# Reshaping a nanobody against a DUF2789 protein

The target is a DUF2789 domain-containing protein from Pseudomonadota: MDTSPHNFAALFKQLGLPNSHQEIDAFLAAHRLADGQALADAPFWNAAQAEFLREALEEDSDWAEEVDELACRLSR

The binder starts as this nanobody: EVQLLESGGGEVQPGGSLRLSCAASGFTRRTLASSWYRQAPGKQREWVSEIFSGGSTYYAESVKGRFTISRDNAKNTLYLQMSSLRAEDTAVYYCAKLDRLNPLTFKRHWGQGTLVTVKP

Structure prediction before any mutation:
């Protein structure tokens, strides 16, 4: 069943961000988490984005795997 | 306490192959990703490859097609199969694991490194 809507592009769409492959790569190149910085506390999120990310991680939501990957790629 | 121990480094001729291993112990939290980095003399450490907990793998452009990351979860061991080695691959190779410390924060743990030398 192709009902797995939780992929990286879907995460970007959920955050209200451009979500093509090129746009995602550009976002990841333009932003970085500092060592030890919580993902949701990064300065480049608006309040709604930060709250979504915080809740996804705190509640281990269906988005948690994609949000973890986002944190990882922003920490490279 | 988290411990990572790399092995498998050594000297090799250009075009040769090596397999690096990283034995992990002490991890009691959810590991999100395991990765290899390298640092050549006089250069900054650079990311090489990564495998996520779900199995997806990623590679730096400089190593795509030549290096393969894999893991054996039963042995808590991460591998890097290196082939078609070149002089520019000479570096100390580090394994790293990214762990979730709490719901909102992550920490990358590092091994001690293993030296790979590709002779001219």
């Amino acid at each position: 069943m192709d009902t797995s809507p939780h992929n990286f592009a879907a995460l970007f769409k959920q955050l209200g961000l451009p979500n093509s492959h090129q746009e995602i790569d550009a976002f990841l190149a333009a932003h970085r988490l500092a060592d030890g910085q919580a993902l949701a506390d990064a300065p480049f999120w608006n309040a709604a984005q930060a709250e979504f990310l915080r809740e996804a991680l705190e509640e281990d939501s269906d988005w948690a795997e994609e949000v973890d990957e986002l944190a990882c790629r922003l920490s490279r | 306490e988290v411990q990572l121990l790399e092995s498998g480094g050594g000297e090799v001729q250009p075009g040769g192959s090596l397999r690096l291993s990283c034995a992990a112990s002490g991890f009691t939290r959810r590991t999100l990703a395991s990765s290899w980095y390298r640092q050549a003399p006089g250069k900054q450490r650079e990311w090489v490859s990564e495998i996520f907990s779900g199995g997806s793998t990623y590679y730096a452009e400089s190593v795509k097609g030549r290096f393969t990351i894999s893991r054996d979860n039963a042995k808590n061991t991460l591998y890097l199969q290196m082939s078609s080695l070149r002089a520019e691959d000479t570096a100390v190779y580090y394994c790293a694991k990214l762990d979730r410390l709490n719901p909102l924060t992550f920490k990358r743990h590092w091994g001690q490194g293993t030296l790979v030398t590709v002779k001219p």

The target site combines helices and loops. Its helical part mixes acidic residues (Glu58, Glu65, Asp68, Glu69) with nonpolar ones (Leu39, Leu57, Ala71, Cys72), while loops supply Asp60, Arg76 and the stretch from Asp35 to Ala38.

All structures and outcomes here are computed predictions, and none comes from an experiment. Residues are numbered sequentially along each chain, not by an antibody scheme.

## Variant 1: position 100

With lysine in place of Arg100 in the binder's CDR3, the modelled interaction stays about the same. Both side chains are positively charged, but neither design can be placed reliably on the target, so their contacts cannot be compared. The starting sequence remains the best design so far.

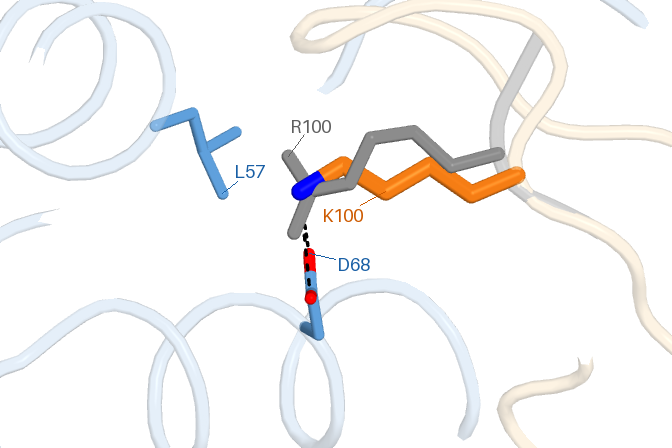
Lysine (orange) in place of Arg100 (gray), with target residues Leu57 and Asp68 in blue. The close-ups each come from a single predicted structure, whose polar contacts are dashed; the discussion ignores those that don't recur across predictions.

## Variant 2: positions 52 and 104

Tyrosine in place of Phe52 in CDR2 and histidine in place of Leu104 in CDR3 leave the modelled interaction essentially unchanged. Both replacements add polarity, the binding position remains uncertain, and neither is kept.

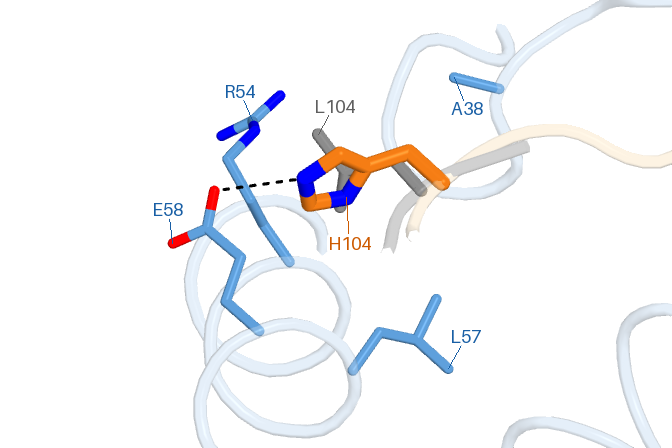
Histidine in place of Leu104, with target Ala38, Arg54, Leu57 and Glu58.

## Variant 3: position 32

Lysine in place of Leu32 in CDR1 makes little difference to the modelled interaction. Trading a nonpolar side chain for a charged one does not settle how the nanobody docks, so leucine stays.

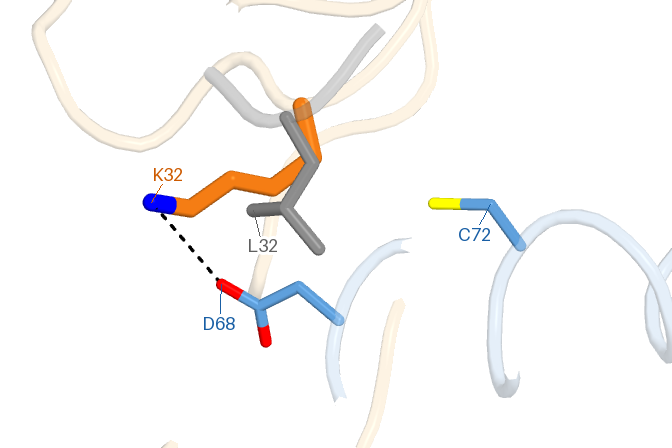
Lysine in place of Leu32, near target Asp68 and Cys72.

## Variant 4: position 30

With lysine in place of Arg30, also in CDR1, the modelled interaction holds level. The charge is conserved, there is still no dependable placement, and the variant is set aside.

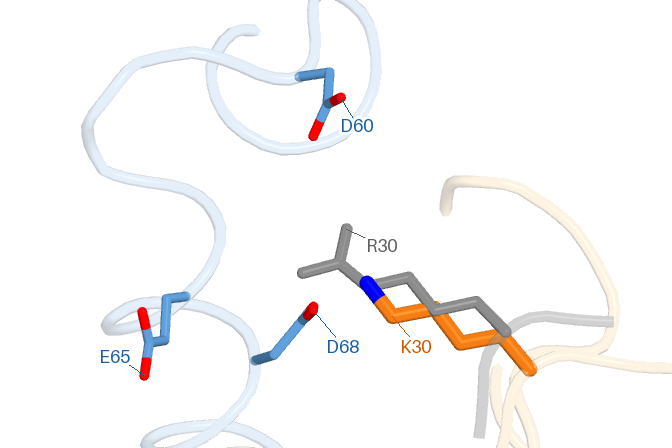
Lysine in place of Arg30, with target Asp60, Glu65 and Asp68.

## Variant 5: positions 33 and 58

This variant has tryptophan in place of Ala33 in CDR1 and arginine in place of Tyr58 in CDR2, and the modelled interaction gets weaker. One replacement adds considerable bulk, and the other exchanges a ring for a charge. Either could be responsible, and there are no reliable contacts to consult. Both are dropped.

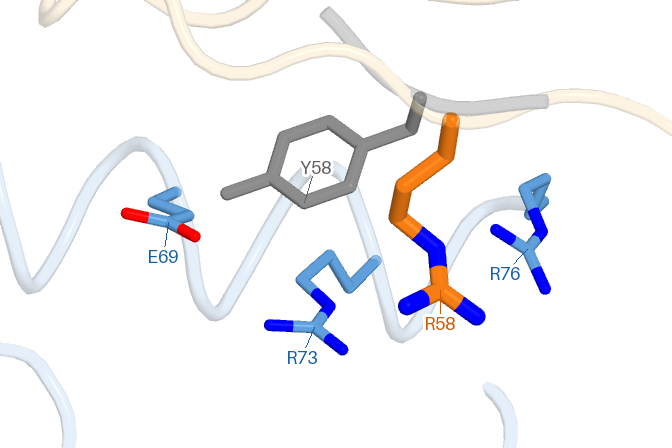
Arginine in place of Tyr58, with target Glu69, Arg73 and Arg76.

## Variant 6: position 100

Tryptophan in place of Arg100 weakens the modelled interaction. The docking is too uncertain to show why. Since lysine is tolerated here, this position may prefer a flexible, positive side chain to a bulky ring.

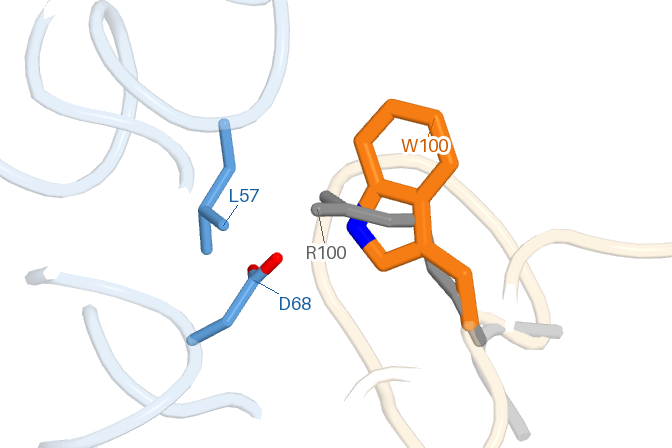
Tryptophan in place of Arg100, near target Leu57 and Asp68.

## Variant 7: position 31

Isoleucine in place of Thr31 in CDR1 leaves the modelled interaction much as it is in the starting design. The side chain stays branched but loses its hydroxyl, and no clear binding position emerges. Threonine is retained.

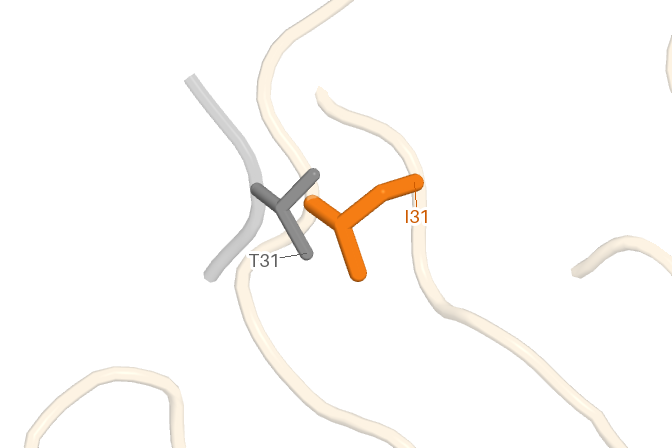
Isoleucine in place of Thr31, with no target residue near enough to be drawn.

## Variant 8: positions 100 and 104

With tyrosine in place of Arg100 and aspartate in place of Leu104, the modelled interaction gets weaker. Together they make CDR3 more negative, which may suit an acidic site poorly, although no trustworthy structure supports that reading. The starting sequence is still the best design so far.

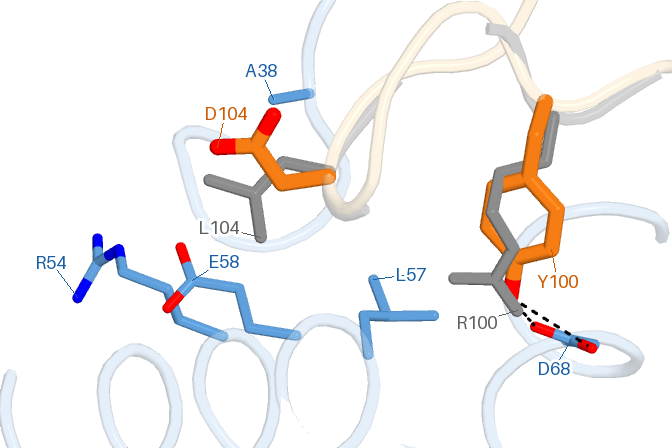
Tyrosine in place of Arg100 and aspartate in place of Leu104, with target Arg54, Leu57, Glu58 and Asp68.

## Variant 9: position 98

Phenylalanine in place of Leu98 in CDR3 makes the modelled interaction much stronger. The nanobody now takes a defined position, with the new ring resting against target Ala71, Cys72 and Ser75. These small side chains plausibly leave a shallow surface that a broad, flat ring covers better than leucine can. This becomes the best design so far, and Phe98 is carried forward.

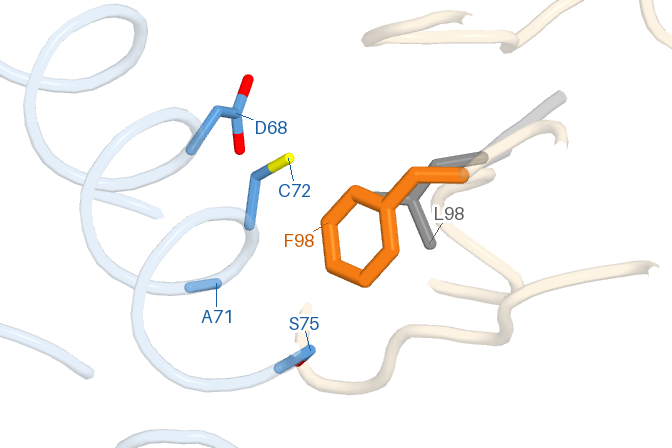
Phenylalanine in place of Leu98, with target Asp68, Ala71, Cys72 and Ser75.

## Variant 10: positions 57 and 108

Glutamine in place of Thr57 in CDR2, together with tryptophan in place of Arg108 in CDR3, weakens the modelled interaction. Position 57 has no lasting contact with the target in either form. Arg108 hydrogen-bonds to the backbone of target Cys72 and lies against Ser75, whereas tryptophan lies against Cys72 and bonds to the backbone of Ser75. Binder Pro103 also gains contact with target Glu58. These exchanges do not explain the decline, and neither replacement is kept.

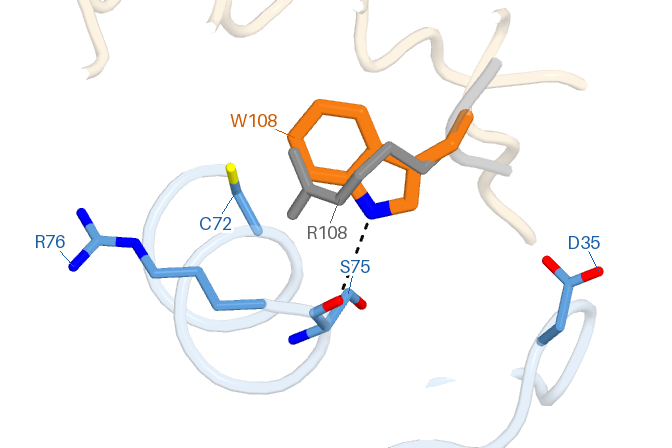
Tryptophan in place of Arg108, with target Asp35, Cys72, Ser75 and Arg76.

## Variant 11: position 106

With aspartate in place of Phe106 in CDR3, the modelled interaction becomes far weaker. The phenylalanine ring sits against target Leu57, Asp68 and Ala71, and after the replacement the nanobody no longer docks convincingly. Aspartate removes nonpolar surface and would bring a negative charge close to Asp68, and both effects probably hurt. Phe106 stays.

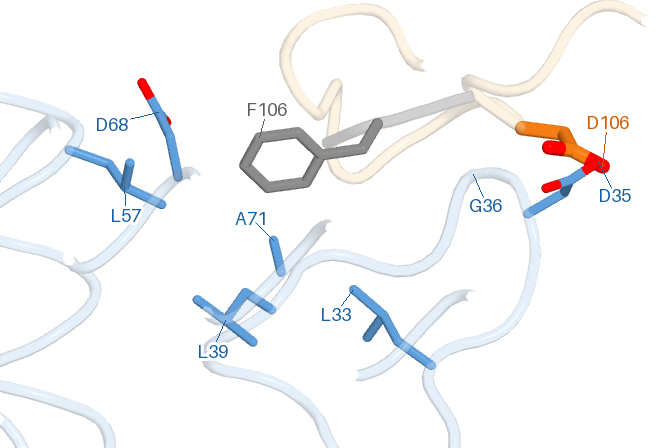
Aspartate in place of Phe106, overlaid on the earlier design's pose, with target residues including Leu39, Leu57, Asp68 and Ala71.

## Variant 12: position 56

Lysine in place of Ser56 in CDR2 brings no appreciable change in the modelled interaction. Serine makes no consistent contact, while the longer lysine forms a salt bridge with target Glu69, and binder Tyr58 comes to touch target Arg73. The charge pair may only just repay the cost of shedding water and restraining a flexible side chain. The variant is not adopted.

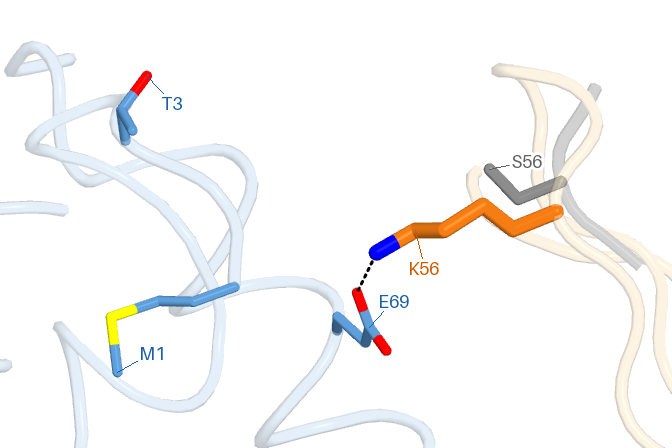
Lysine in place of Ser56, with target Met1, Thr3 and Glu69.

## Variant 13: position 105

Proline in place of Thr105 in CDR3 weakens the modelled interaction sharply. Threonine rests on target Ala38, whereas the proline variant has no reliable placement at all. Proline restricts the backbone and lacks an amide hydrogen, so it may distort the loop that presents neighbouring Phe106. Threonine is retained.

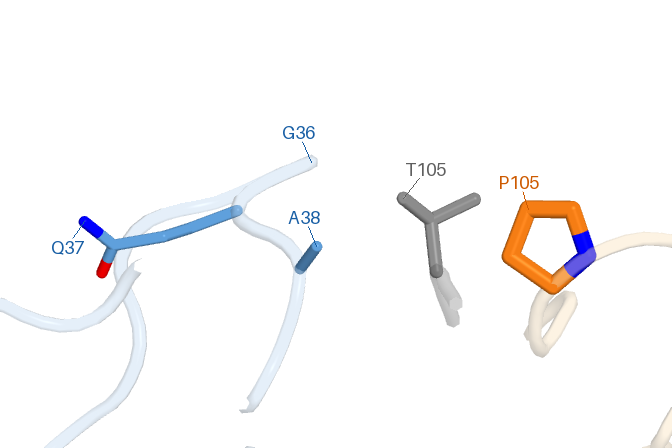
Proline in place of Thr105, beside target Gly36, Gln37 and Ala38.

## Variant 14: position 50

With tryptophan in place of Glu50 in CDR2, the modelled interaction is about as strong as before. A salt bridge to target Arg76 gives way to ring contact with Cys72, and the nanobody shifts. Binder Leu32, Phe52 and Leu104 gain contacts with target Cys72, Arg73 and Leu57, respectively. Meanwhile, framework Trp47 leaves target Arg76, and binder Phe98 leaves Ala71 and Ser75. Gains and losses appear to cancel, and Glu50 stays.

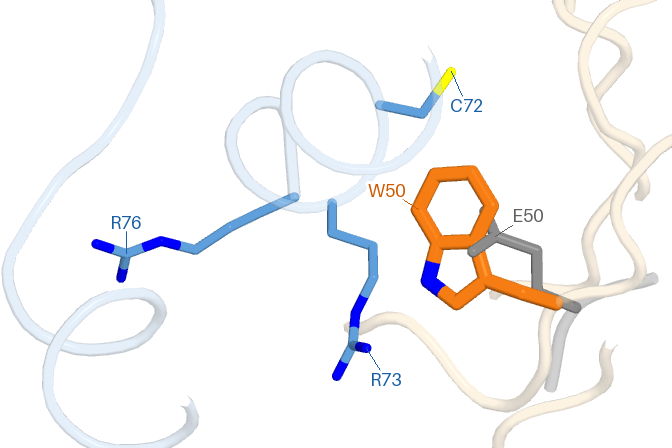
Tryptophan in place of Glu50, with target Cys72, Arg73 and Arg76.

## Variant 15: position 32

Isoleucine in place of Leu32 strengthens the modelled interaction. Both isomers lie against target Asp68, and the new contacts arise elsewhere: binder Arg30 forms a salt bridge with target Asp60, and binder Leu104 meets target Leu57. Isoleucine branches closer to the backbone, which may subtly adjust how the loops sit. Ile32 joins Phe98 in the best design so far.

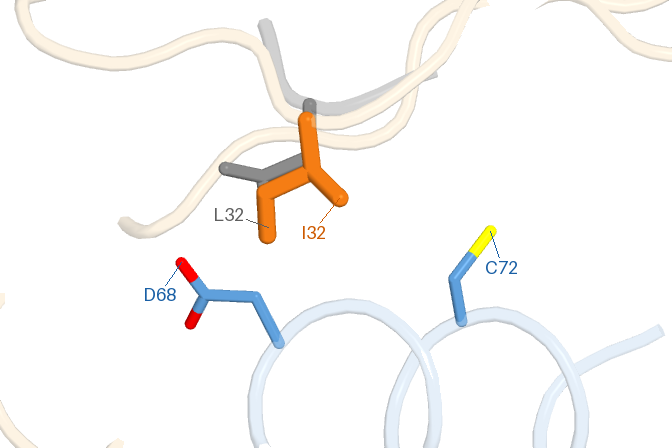
Isoleucine in place of Leu32, near target Asp68 and Cys72.

## Variant 16: positions 56 and 108

Here lysine in place of Ser56 is combined with histidine in place of Arg108, and the modelled interaction gets stronger. Lys56 again forms the salt bridge to target Glu69 that serine cannot make. Position 108 gives up arginine's hydrogen bond to the backbone of target Cys72. The compact, polar histidine instead fits against target Asp35 and Ser75, hydrogen-bonding to Asp35 through both backbone and side chain. Binder Tyr58 also gains a hydrogen bond to Glu69, and binder Thr105 meets target Gly36.

Lys56 alone has little effect in variant 12, which suggests that the gain comes from His108 or from the combination. That variant lacks Ile32, however, and histidine is never tried alone. Both replacements are carried forward.

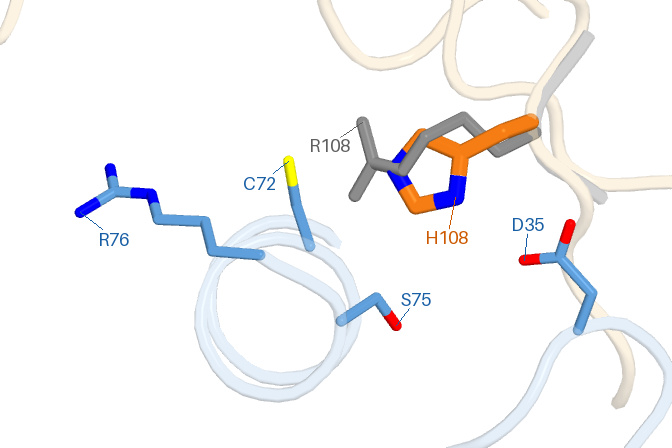
Histidine in place of Arg108, with target Asp35, Cys72, Ser75 and Arg76.

## Variant 17: position 33

Phenylalanine in place of Ala33 makes the modelled interaction much weaker. Alanine only grazes target Cys72, while the ring makes fuller contact. However, binder Phe52 loses Cys72 and picks up target Glu65, and binder Arg30 loses its salt bridges to target Asp60 and Asp68. The added bulk seems to push its neighbours out of position, a reading that also fits the decline of variant 5, which has tryptophan here. Alanine is kept.

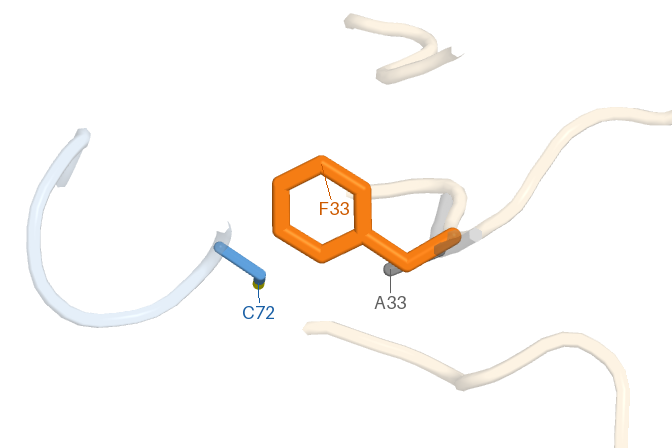
Phenylalanine in place of Ala33, beside target Cys72.

## Variant 18: position 104

With tyrosine in place of Leu104, the modelled interaction hardly changes. Both residues touch target Arg54 and Glu58 and share a main-chain hydrogen bond with target Leu39. Tyrosine adds a hydrogen bond to Glu58 but loses leucine's nonpolar contact with target Leu57, apparently an even trade. Leucine stays.

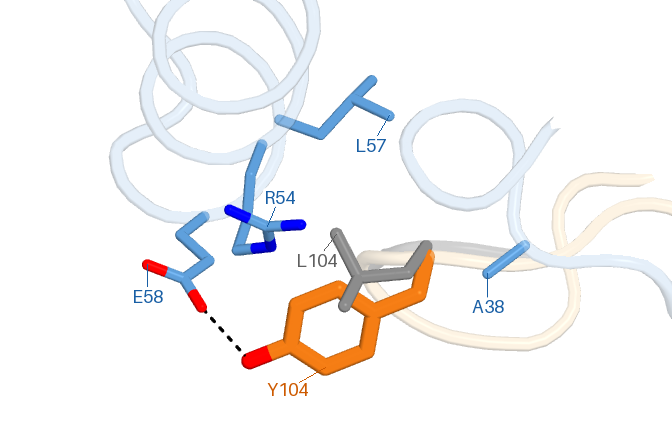
Tyrosine in place of Leu104, with target Ala38, Arg54, Leu57 and Glu58.

## The resulting design

The best design overall is variant 16: EVQLLESGGGEVQPGGSLRLSCAASGFTRRTIASSWYRQAPGKQREWVSEIFSGGKTYYAESVKGRFTISRDNAKNTLYLQMSSLRAEDTAVYYCAKFDRLNPLTFKHHWGQGTLVTVKP

It differs from the start by Ile32, Lys56, Phe98 and His108. Its modelled interaction is far stronger than that of the starting design, although confidence in the predicted interface is only moderate.

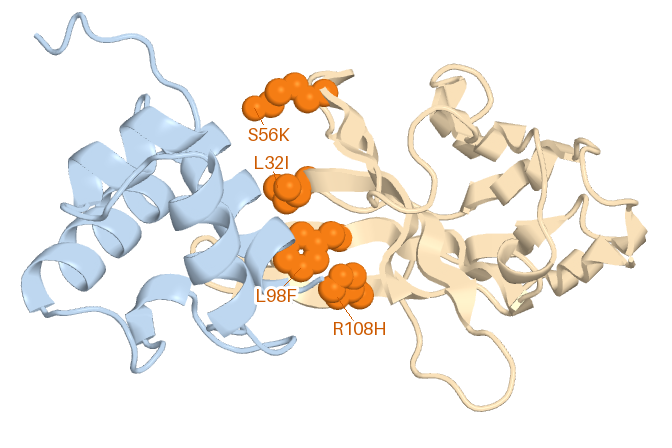
The whole final complex, with the target in pale blue, the binder in pale orange and the replaced side chains as orange spheres.

## What this target wants from a binder

The predictions favor an aromatic core in CDR3, with Phe98 covering target Ala71, Cys72 and Ser75, and Phe106 against target Leu57, Asp68 and Ala71. They also favor a loop shape that lets binder positions 104 and 106 form main-chain hydrogen bonds with target Leu39 and Gly36. Position 104 accepts leucine or tyrosine, and histidine at 108 offers a polar partner for target Asp35.

Around this core, the favored design matches the target's charges. Binder Arg30 pairs with Asp60 and Asp68, Arg100 with Asp68, Lys56 with Glu69, and Glu50 with Arg76. Not every pair is decisive, since adding Lys56 alone or exchanging Glu50 for tryptophan changes little. In CDR1, the predictions prefer isoleucine at 32 and a small side chain at 33.

They argue against bulky rings at 33 and 100, proline at 105 and aspartate at 106. An added contact is not enough to expect stronger binding, especially when it dislodges contacts already in place.